Substitutions in a minibinder against Chitinibacter H-NS

The starting design is a helical minibinder of 80 residues, set against an H-NS histone family protein from Chitinibacter.

Target sequence: MQLDNKTYEELNSLLTQINAELASRRSTEIEKLRAEVQQRAASLGLSIADLFGGKAGKKTAKAVAAKYANPQDPSQQWTGRGRKPQWVHDALTAGKTLEELAI

Starting binder sequence: SNEKEIRILKLLEKAADDDEAYKKAQDEIEKLFEKDDYDDEIFELLFIFVTLAGAIRKIGSKKGKKEFKKLVKKFLKILQ

In silico complex, binder last:
Amino acid sequence: MQLDNKTYEELNSLLTQINAELASRRSTEIEKLRAEVQQRAASLGLSIADLFGGKAGKKTAKAVAAKYANPQDPSQQWTGRGRKPQWVHDALTAGKTLEELAI
Amino acid sequence: SNEKEIRILKLLEKAADDDEAYKKAQDEIEKLFEKDDYDDEIFELLFIFVTLAGAIRKIGSKKGKKEFKKLVKKFLKILQ
């Protein structure tokens, strides 16, 4: 790919596409690693419920439970805590409310 | 962006063999949770890692501790 023959607008568009692809691949890698960790915990006789079974674990499990989902892609979910995902930001910018995204 | 999560993971590389690193990792993840300064997807997995580190410290074999450290390195690679 030759970058020196691209306009400024074309370069910005490529950067946006690259960032979106990187974010997608990162999410996929996190899901793969989550599965590996769950298998490792299971080999010790621990379930996800066991990992969240203490006071701090139960508080965390409640807080990480998904409260919102993207209607256009239900696999994109958010707990309402922490930093707002891009898909939530985009939905709010488009005029949707959090109540409309609630599951 | 994920600097605090990376710091916790670096503590977790040591946590299977180092009680102080484990306790500090617990303290740091609690601070992230209380300050609401985390990415949802990352935080849940990070909490699982901290909890698993605690279990591996107590009942993990030498091989199990080595495998846990490999998982921590995979997580670091994703965030770095």
């Amino acid at each position: 790919m030759q970058l020196d023959n691209k306009t400024y607008e074309e370069l910005n568009s490529l950067l946006t596409q690259i960032n979106a692809e990187l974010a997608s691949r990162r999410s996929t890698e996190i899901e793969k690693l989550r599965a590996e960790v769950q298998q490792r915990a299971a080999s010790l006789g621990l379930s996800i419920a066991d990992l969240f079974g203490g006071k701090a674990g139960k508080k965390t499990a409640k807080a990480v439970a998904a409260k919102y989902a993207n209607p256009q892609d239900p696999s994109q979910q958010w707990t309402g805590r922490g930093r707002k995902p891009q898909w939530v930001h985009d939905a709010l910018t488009a005029g949707k409310t959090l109540e409309e995204l609630a599951i | 962006s994920n600097e605090k999560e990376i710091r916790i993971l670096k503590l977790l590389e040591k946590a299977a063999d180092d009680d102080e690193a484990y306790k500090k990792a617990q303290d740091e993840i609690e601070k992230l949770f209380e300050k609401d300064d985390y990415d949802d997807e990352i935080f849940e997995l990070l909490f699982i890692f901290v909890t698993l580190a605690g279990a591996i410290r107590k009942i993990g074999s030498k091989k199990g501790k080595k495998e846990f450290k490999k998982l921590v390195k995979k997580f670091l690679k994703i965030l770095q």

All structures and binding outcomes here are computed predictions, with no affinity measurements behind them.

The binder lays helices 3 and 4 against a helical, largely nonpolar stretch of the target. From helix 3, L45, I48, F49, L52 and I56 cover target L33, V37, A41, L44, L51 and F52, while L71, F75 and I78 of helix 4 extend the cover from target E29 to R40. A second, more polar patch grips a target loop: binder D40 hydrogen-bonds to target T79, and binder D36, D37 and E5 form salt bridges with target R81 and R83. Each mutant is made from, and compared with, the best design so far, called the baseline.

Mutant 1. Three substitutions go into binder helix 3: L to F at position 45, F to Q at position 47 and I to M at position 48. Together they are predicted to improve binding. F45 keeps the leucine's contacts with target L33 and R34 and adds I30. M48 still lies against target L51 and F52 but also reaches R34 and V37. Q47 retains target F52 while giving up G57 and T60, and binder T51 gains a hydrogen bond to the backbone of target L51. A broad ring and a long, flexible side chain plausibly fill this nonpolar surface better, although no single substitution can be credited. All three carry forward as the new baseline.

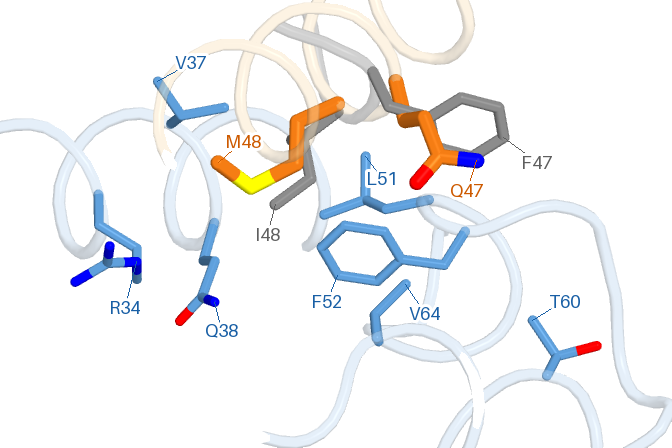
I to M at position 48 and F to Q at position 47 near target R34, V37, L51 and F52, with old side chains gray, new ones orange and target residues blue. Each close-up shows one of several predicted models, with close polar atoms joined by dashes; a bond that most other predictions lack is treated as absent in the text.

Mutant 2. With F to Y at position 75, in binder helix 4, the modelled interaction is essentially unchanged. Either ring rests against target L33, and the added hydroxyl finds no hydrogen-bond partner on the target. The shared aromatic ring seems to do the work. The baseline keeps F75.

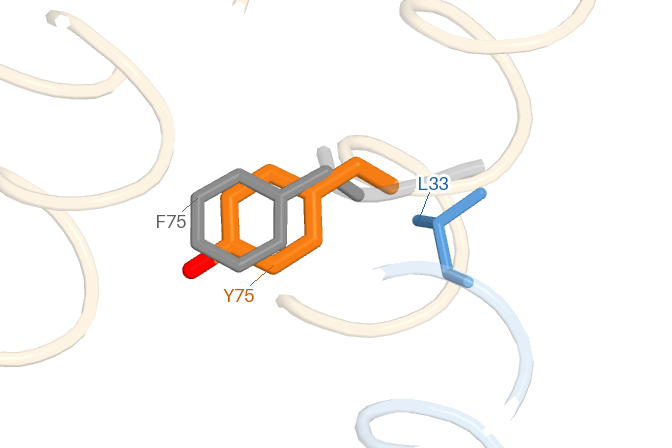
F to Y at position 75, beside target L33.

Mutant 3. F to P at position 45, in binder helix 3, is expected to hurt. The phenylalanine spans target I30, L33 and R34, whereas proline only grazes I30 and R34. Proline also lacks the backbone NH that helical hydrogen bonding requires, so lost nonpolar cover and a disturbed helix may both contribute. F45 stays.

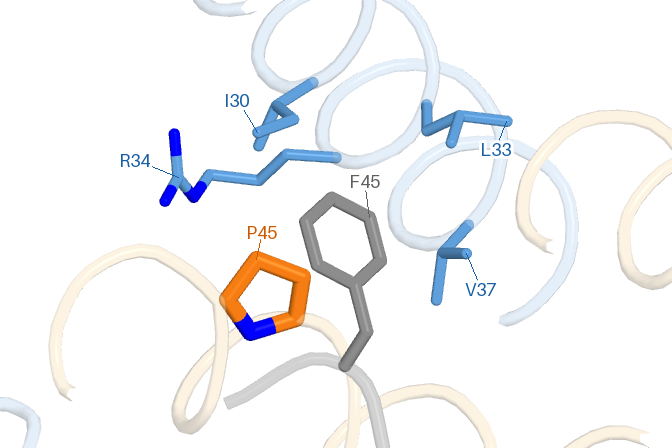
F to P at position 45, with target I30, L33, R34 and V37.

Mutant 4. Changing I to V at position 56, further along binder helix 3, makes little difference to predicted binding. Valine is one carbon shorter and only brushes target L44, which the isoleucine contacts fully. This contact at the edge of the patch appears to matter little, and the baseline stands.

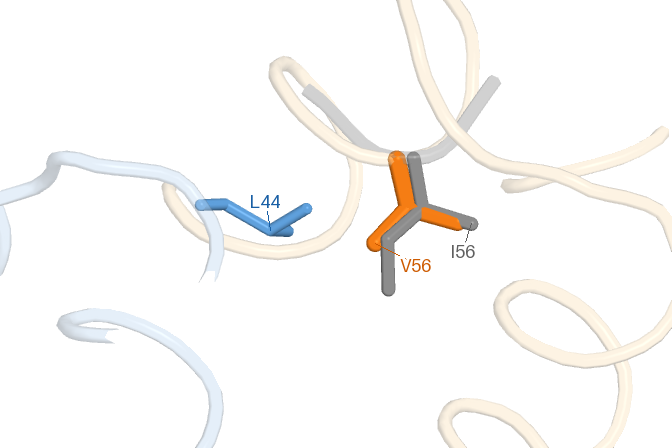
I to V at position 56, beside target L44.

Mutant 5. M to Y at position 48, in binder helix 3, leaves the modelled interaction about as strong as before. Tyrosine keeps target V37, L51 and F52 but loses R34. Elsewhere, binder L52 gains contact with target L51, while binder L71 loses target V37. The site evidently has room for a ring, without a net benefit. M48 is retained.

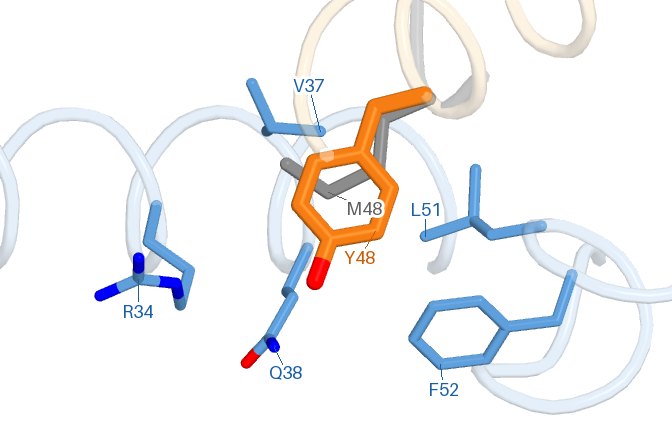
M to Y at position 48, among target R34, V37, L51 and F52.

Mutant 6. I to L at position 59, in binder helix 3, is predicted to be neutral. The isoleucine has only a glancing contact with target L44, and the leucine has no lasting contact at all. With so little at stake, exchanging one isomer for another would be expected to pass unnoticed. The baseline is unchanged.

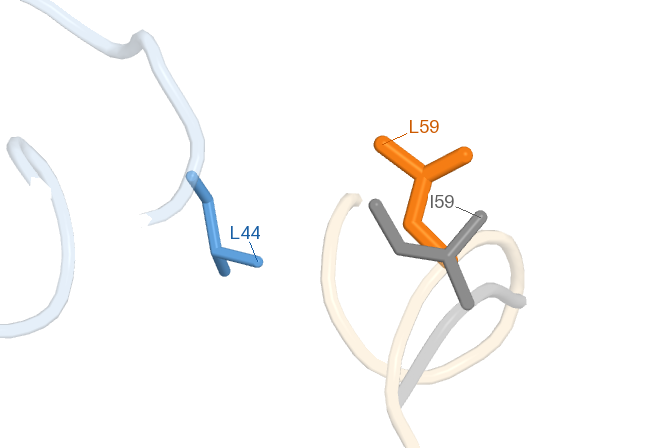
I to L at position 59, near target L44.

Mutant 7. The binder takes L to V at position 52 in helix 3, with L to G at position 71 and L to V at position 79 in helix 4. Predicted binding stays about level. V52 holds target A41 but no longer reaches R40. G71 gives up target E36, V37 and R40, and position 79 remains at the fringe of target R26. Binder T51 gains contact with target L46 while losing its backbone hydrogen bond to target L51. The result suggests that the L71 contacts are dispensable and that a smaller nonpolar residue can serve at 52. None of these substitutions is kept.

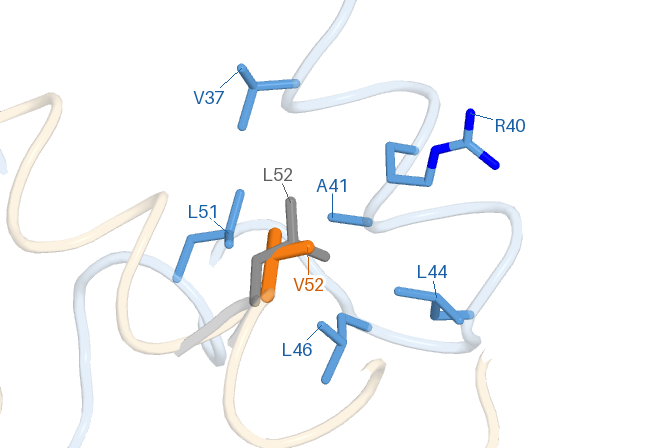
L to V at position 52, facing target V37, R40, A41 and L44.

Mutant 8. L to R at position 52, in binder helix 3, is predicted to impair binding severely. The leucine sits against target A41 and the side chain of R40. With arginine, the binder cannot be placed reliably, so there are no new contacts to read. A likely cause is that a long, positive side chain is forced into nonpolar surroundings next to another positive charge. L52 stays.

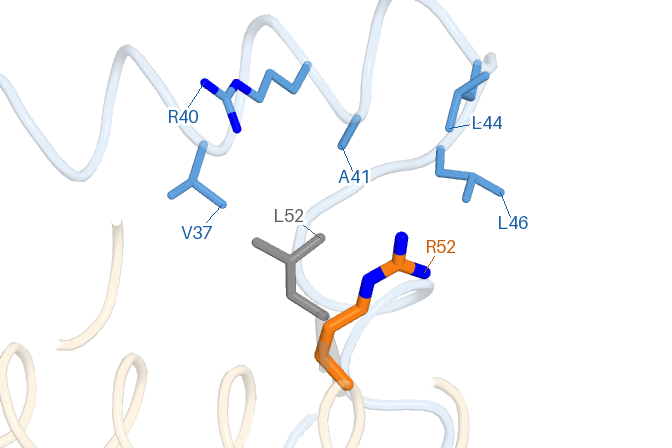
L to R at position 52, with target V37, R40, A41, L44 and L46.

Mutant 9. This mutant combines E to R at position 44 and L to G at position 52, both in binder helix 3, with E to D at position 67 in helix 4. The modelled interaction gets much weaker. The binder shifts, and R44 lacks the glutamate's salt bridge to target R34 and its contact with target F52. G52 has no side chain to cover target R40 and A41, while D67 preserves the salt bridge to target R40. Charge reversal at 44 and an empty space at 52 are both plausible causes, but they cannot be separated here. The baseline remains.

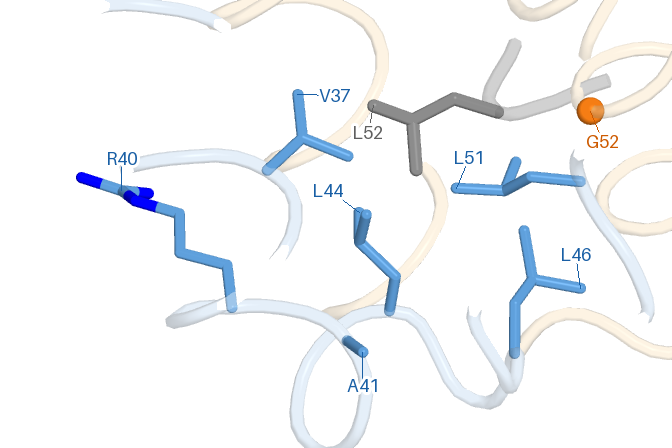
L to G at position 52, with target R40, A41, L46 and L51.

Mutant 10. For L to R at position 71, in binder helix 4, the prediction is no real change in binding. The arginine trades contacts with target E36, V37 and R40 for one with L33, and its charge lies close to that of target R40. As with glycine in mutant 7, losing this leucine costs little. Position 71 may be exposed enough for water to soften the repulsion. The baseline keeps L71.

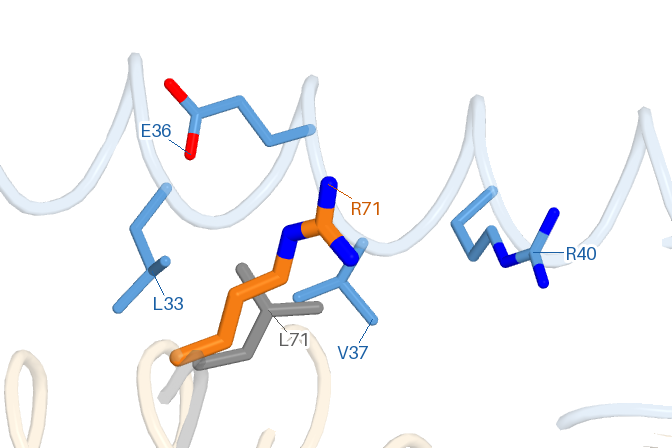
L to R at position 71, near target L33, E36, V37 and R40.

Mutant 11. The binder substitutions are D to T at position 40 and I to L at position 56 in helix 3, and I to R at position 78 in helix 4. The combination is expected to hurt badly. T40 loses the aspartate's hydrogen bonds to target T79 and its contact with W78. The binder moves, so that L56 meets target I18 instead of L44, and R78 leaves target E29 and I30 to hydrogen-bond with T7. Weakening the loop grip and a nonpolar contact together may dislodge the binder, but the share of each substitution is unknown. All are discarded.

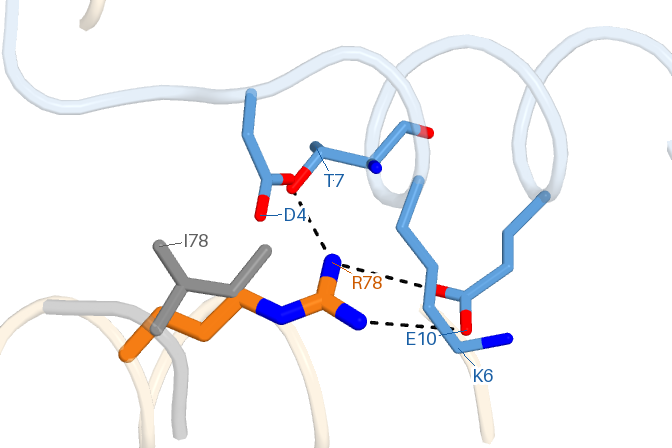
I to R at position 78, with the old binder laid onto the new pose and target D4, K6, T7 and E10 drawn.

Mutant 12. With F to Y at position 33 in binder helix 2, M to V at position 48 in helix 3 and L to N at position 79 in helix 4, the modelled interaction gets weaker. Y33 stays against target R81 and adds a backbone hydrogen bond there, and N79 hydrogen-bonds to target R26. The short V48, however, keeps only target L51 and F52, losing R34 and V37. Binder F49 also loses target V37, and Q47 loses target F52. Thinner nonpolar cover may outweigh the new polar bonds, though the valine is not tested alone. The baseline holds.

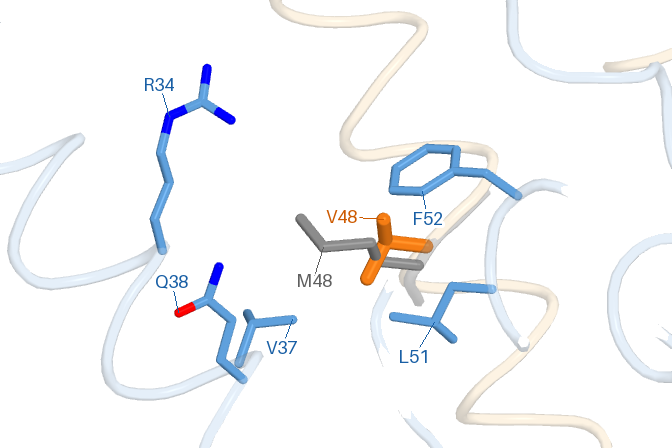
M to V at position 48, with target R34, V37, L51 and F52.

Mutant 13. D to Q at position 40, early in binder helix 3, is expected to help. Glutamine preserves the aspartate's contacts with target W78 and T79, including the hydrogen bonds to T79, and adds a hydrogen bond to the backbone of target Q77. Its extra reach and its amide, which can donate hydrogen bonds as well as accept them, probably suit the exposed backbone of this loop. Binder F33 also regains the backbone hydrogen bond to target R81 that the starting design has. Q40 joins the baseline.

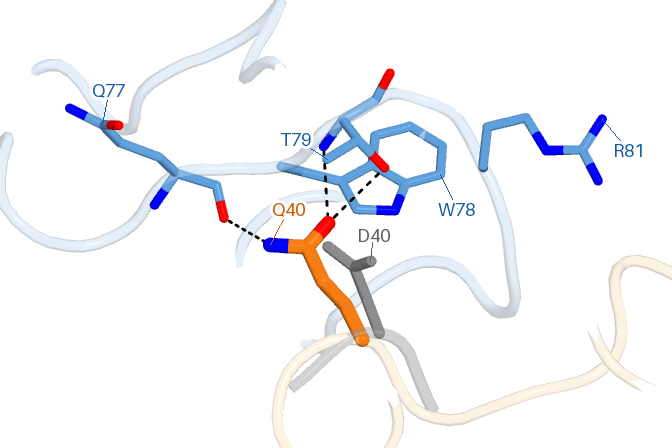
D to Q at position 40, beside target Q77, W78, T79 and R81.

Mutant 14. K to E at position 4, in binder helix 1, accompanies G to H at position 64 and V to A at position 72, in helix 4. The set is predicted to impair binding. Positions 4 and 72 have no lasting target contact before or after, and H64 gains one with target L44. The losses lie elsewhere: binder E44 drops its salt bridge to target R34, and binder Q47 leaves target F52. The effect therefore looks indirect, and none of the three is adopted.

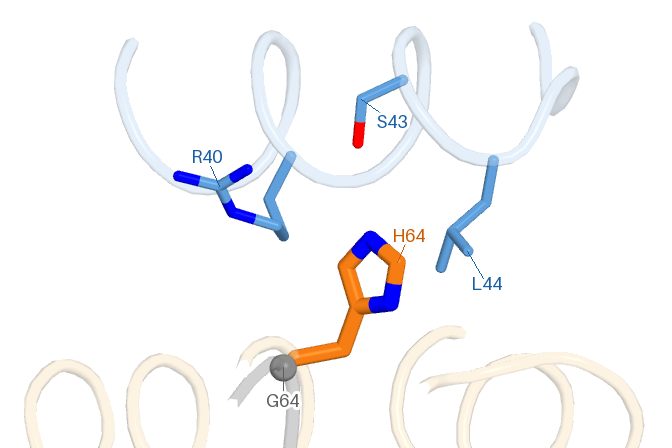
G to H at position 64, near target R40, S43 and L44.

Mutant 15. The binder receives D to W at position 39, in the loop before helix 3, with M to F at position 48 and F to V at position 49 within that helix. Predicted binding is far poorer. No dependable placement emerges. In the baseline, D39 only skims target R83, M48 covers target V37, L51 and F52, and F49 also covers V37. Since tyrosine is tolerated at 48, a ring there is an unlikely explanation by itself. Shrinking F49, adding the bulky tryptophan or the combination could be responsible. The baseline is retained.

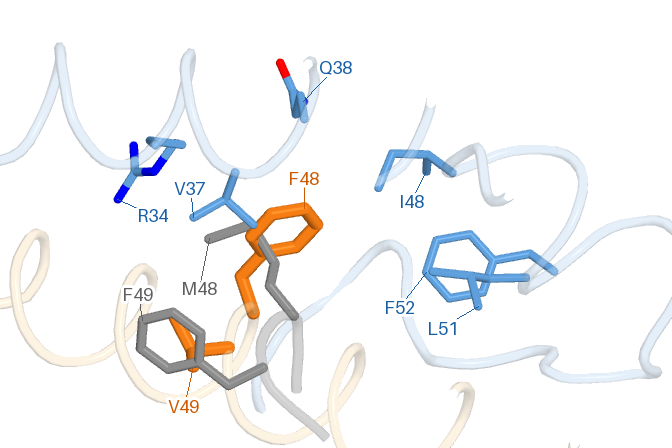
M to F at position 48 and F to V at position 49, with target R34, V37, L51 and F52.

Mutant 16. A to V at position 16, in a binder loop, has no appreciable effect on the modelled interaction. Neither residue makes steady contact with the target, and the only gain is between binder F33 and target A61. The loop seems to absorb the extra bulk. A16 stays.

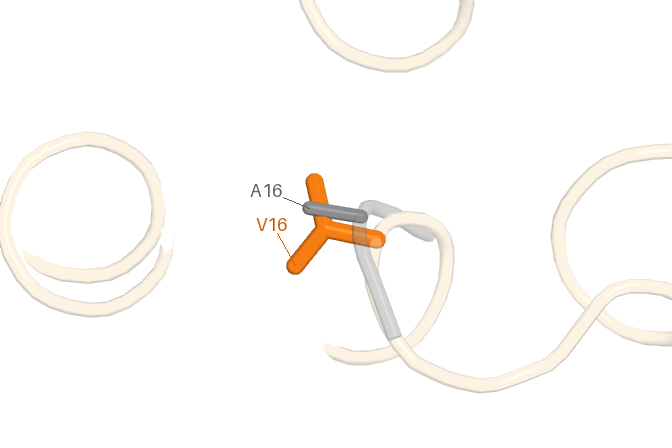
A to V at position 16, with no target residue close enough to draw.

Mutant 17. On its own, V to A at position 72, in binder helix 4, makes the modelled interaction much weaker. Direct contacts do not explain this, since neither side chain has a steady hold on the target. As in mutant 14, which shares the substitution, binder E44 loses its salt bridge to target R34 and binder Q47 loses target F52. Here E44 loses F52 as well. V72 may support the binder's own core and so keep helix 3 in position. Why mutant 14 suffers less is unclear. The baseline keeps V72.

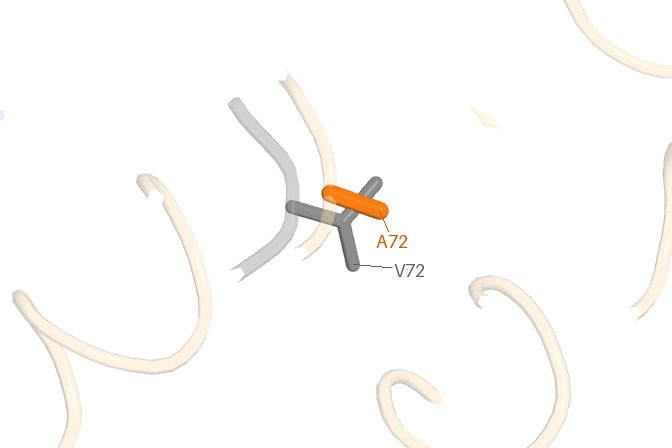
V to A at position 72, with no target residue near enough to be shown.

Mutant 18. Three binder sites change: D to F at position 37 in the loop before helix 3, Q to Y at position 40 in helix 3, and F to Y at position 75 in helix 4. They are predicted to impair binding greatly. The binder shifts, and F37 lies against target G80 and R81, without the aspartate's salt bridge and backbone hydrogen bond to R83. Y40 meets target T60 and R81 in place of the hydrogen bonds to Q77 and T79. Binder N2 and E5 also release target R83. Y75 still contacts target L33 and is neutral in mutant 2, so the loss probably comes from replacing one or both polar residues with rings. The baseline is unchanged.

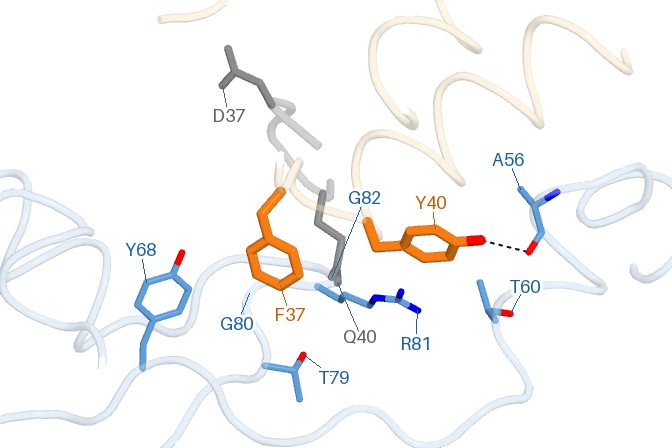
Q to Y at position 40 and D to F at position 37, with the old binder laid onto the new pose near target T60, T79, G80 and R81.

The best design overall is mutant 13, which carries Q40, F45, Q47 and M48. Its predicted binding is far stronger than that of the starting design, and its interface is modelled with confidence.

Final binder sequence: SNEKEIRILKLLEKAADDDEAYKKAQDEIEKLFEKDDYDQEIFEFLQMFVTLAGAIRKIGSKKGKKEFKKLVKKFLKILQ

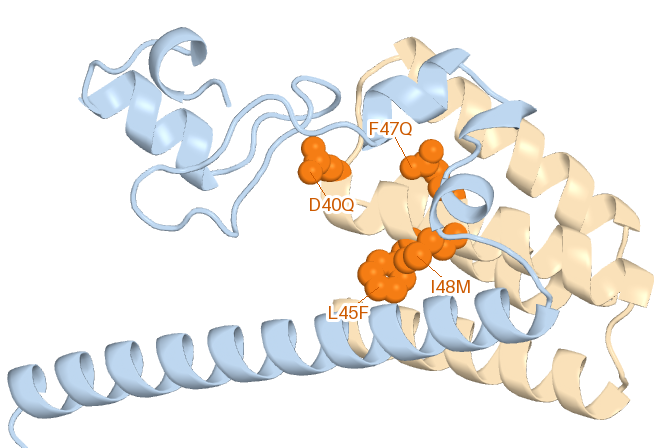
The whole final complex, with the target pale blue, the binder pale orange and side chains that differ from the start as orange spheres.

Against the target's helical surface, the predictions favor generous nonpolar cover. Binder F45 spans target I30, L33 and R34, a long or aromatic residue at binder position 48 covers target V37, L51 and F52, and an aliphatic residue at binder position 52 meets target A41. Binder F49, F75 and I78 complete this face. At the target loop, the predictions favor polar partners: binder Q40 for target Q77 and T79, and acidic binder residues at 5, 36 and 37 for target R81 and R83. They also favor keeping binder E44 paired with target R34, and keeping V72 even though it lies off the interface. Binder positions 16, 56, 59 and 71 accept the replacements tested, alone, with little predicted effect.

The clearest binder substitutions to avoid are proline at 45, arginine at 52 and alanine at 72. Evidence from combined substitutions, which is less certain, also argues against reversing the charge at 44, shrinking 48 or 49, putting glycine at 52 or arginine at 78, and giving up the polar contacts at 37 and 40.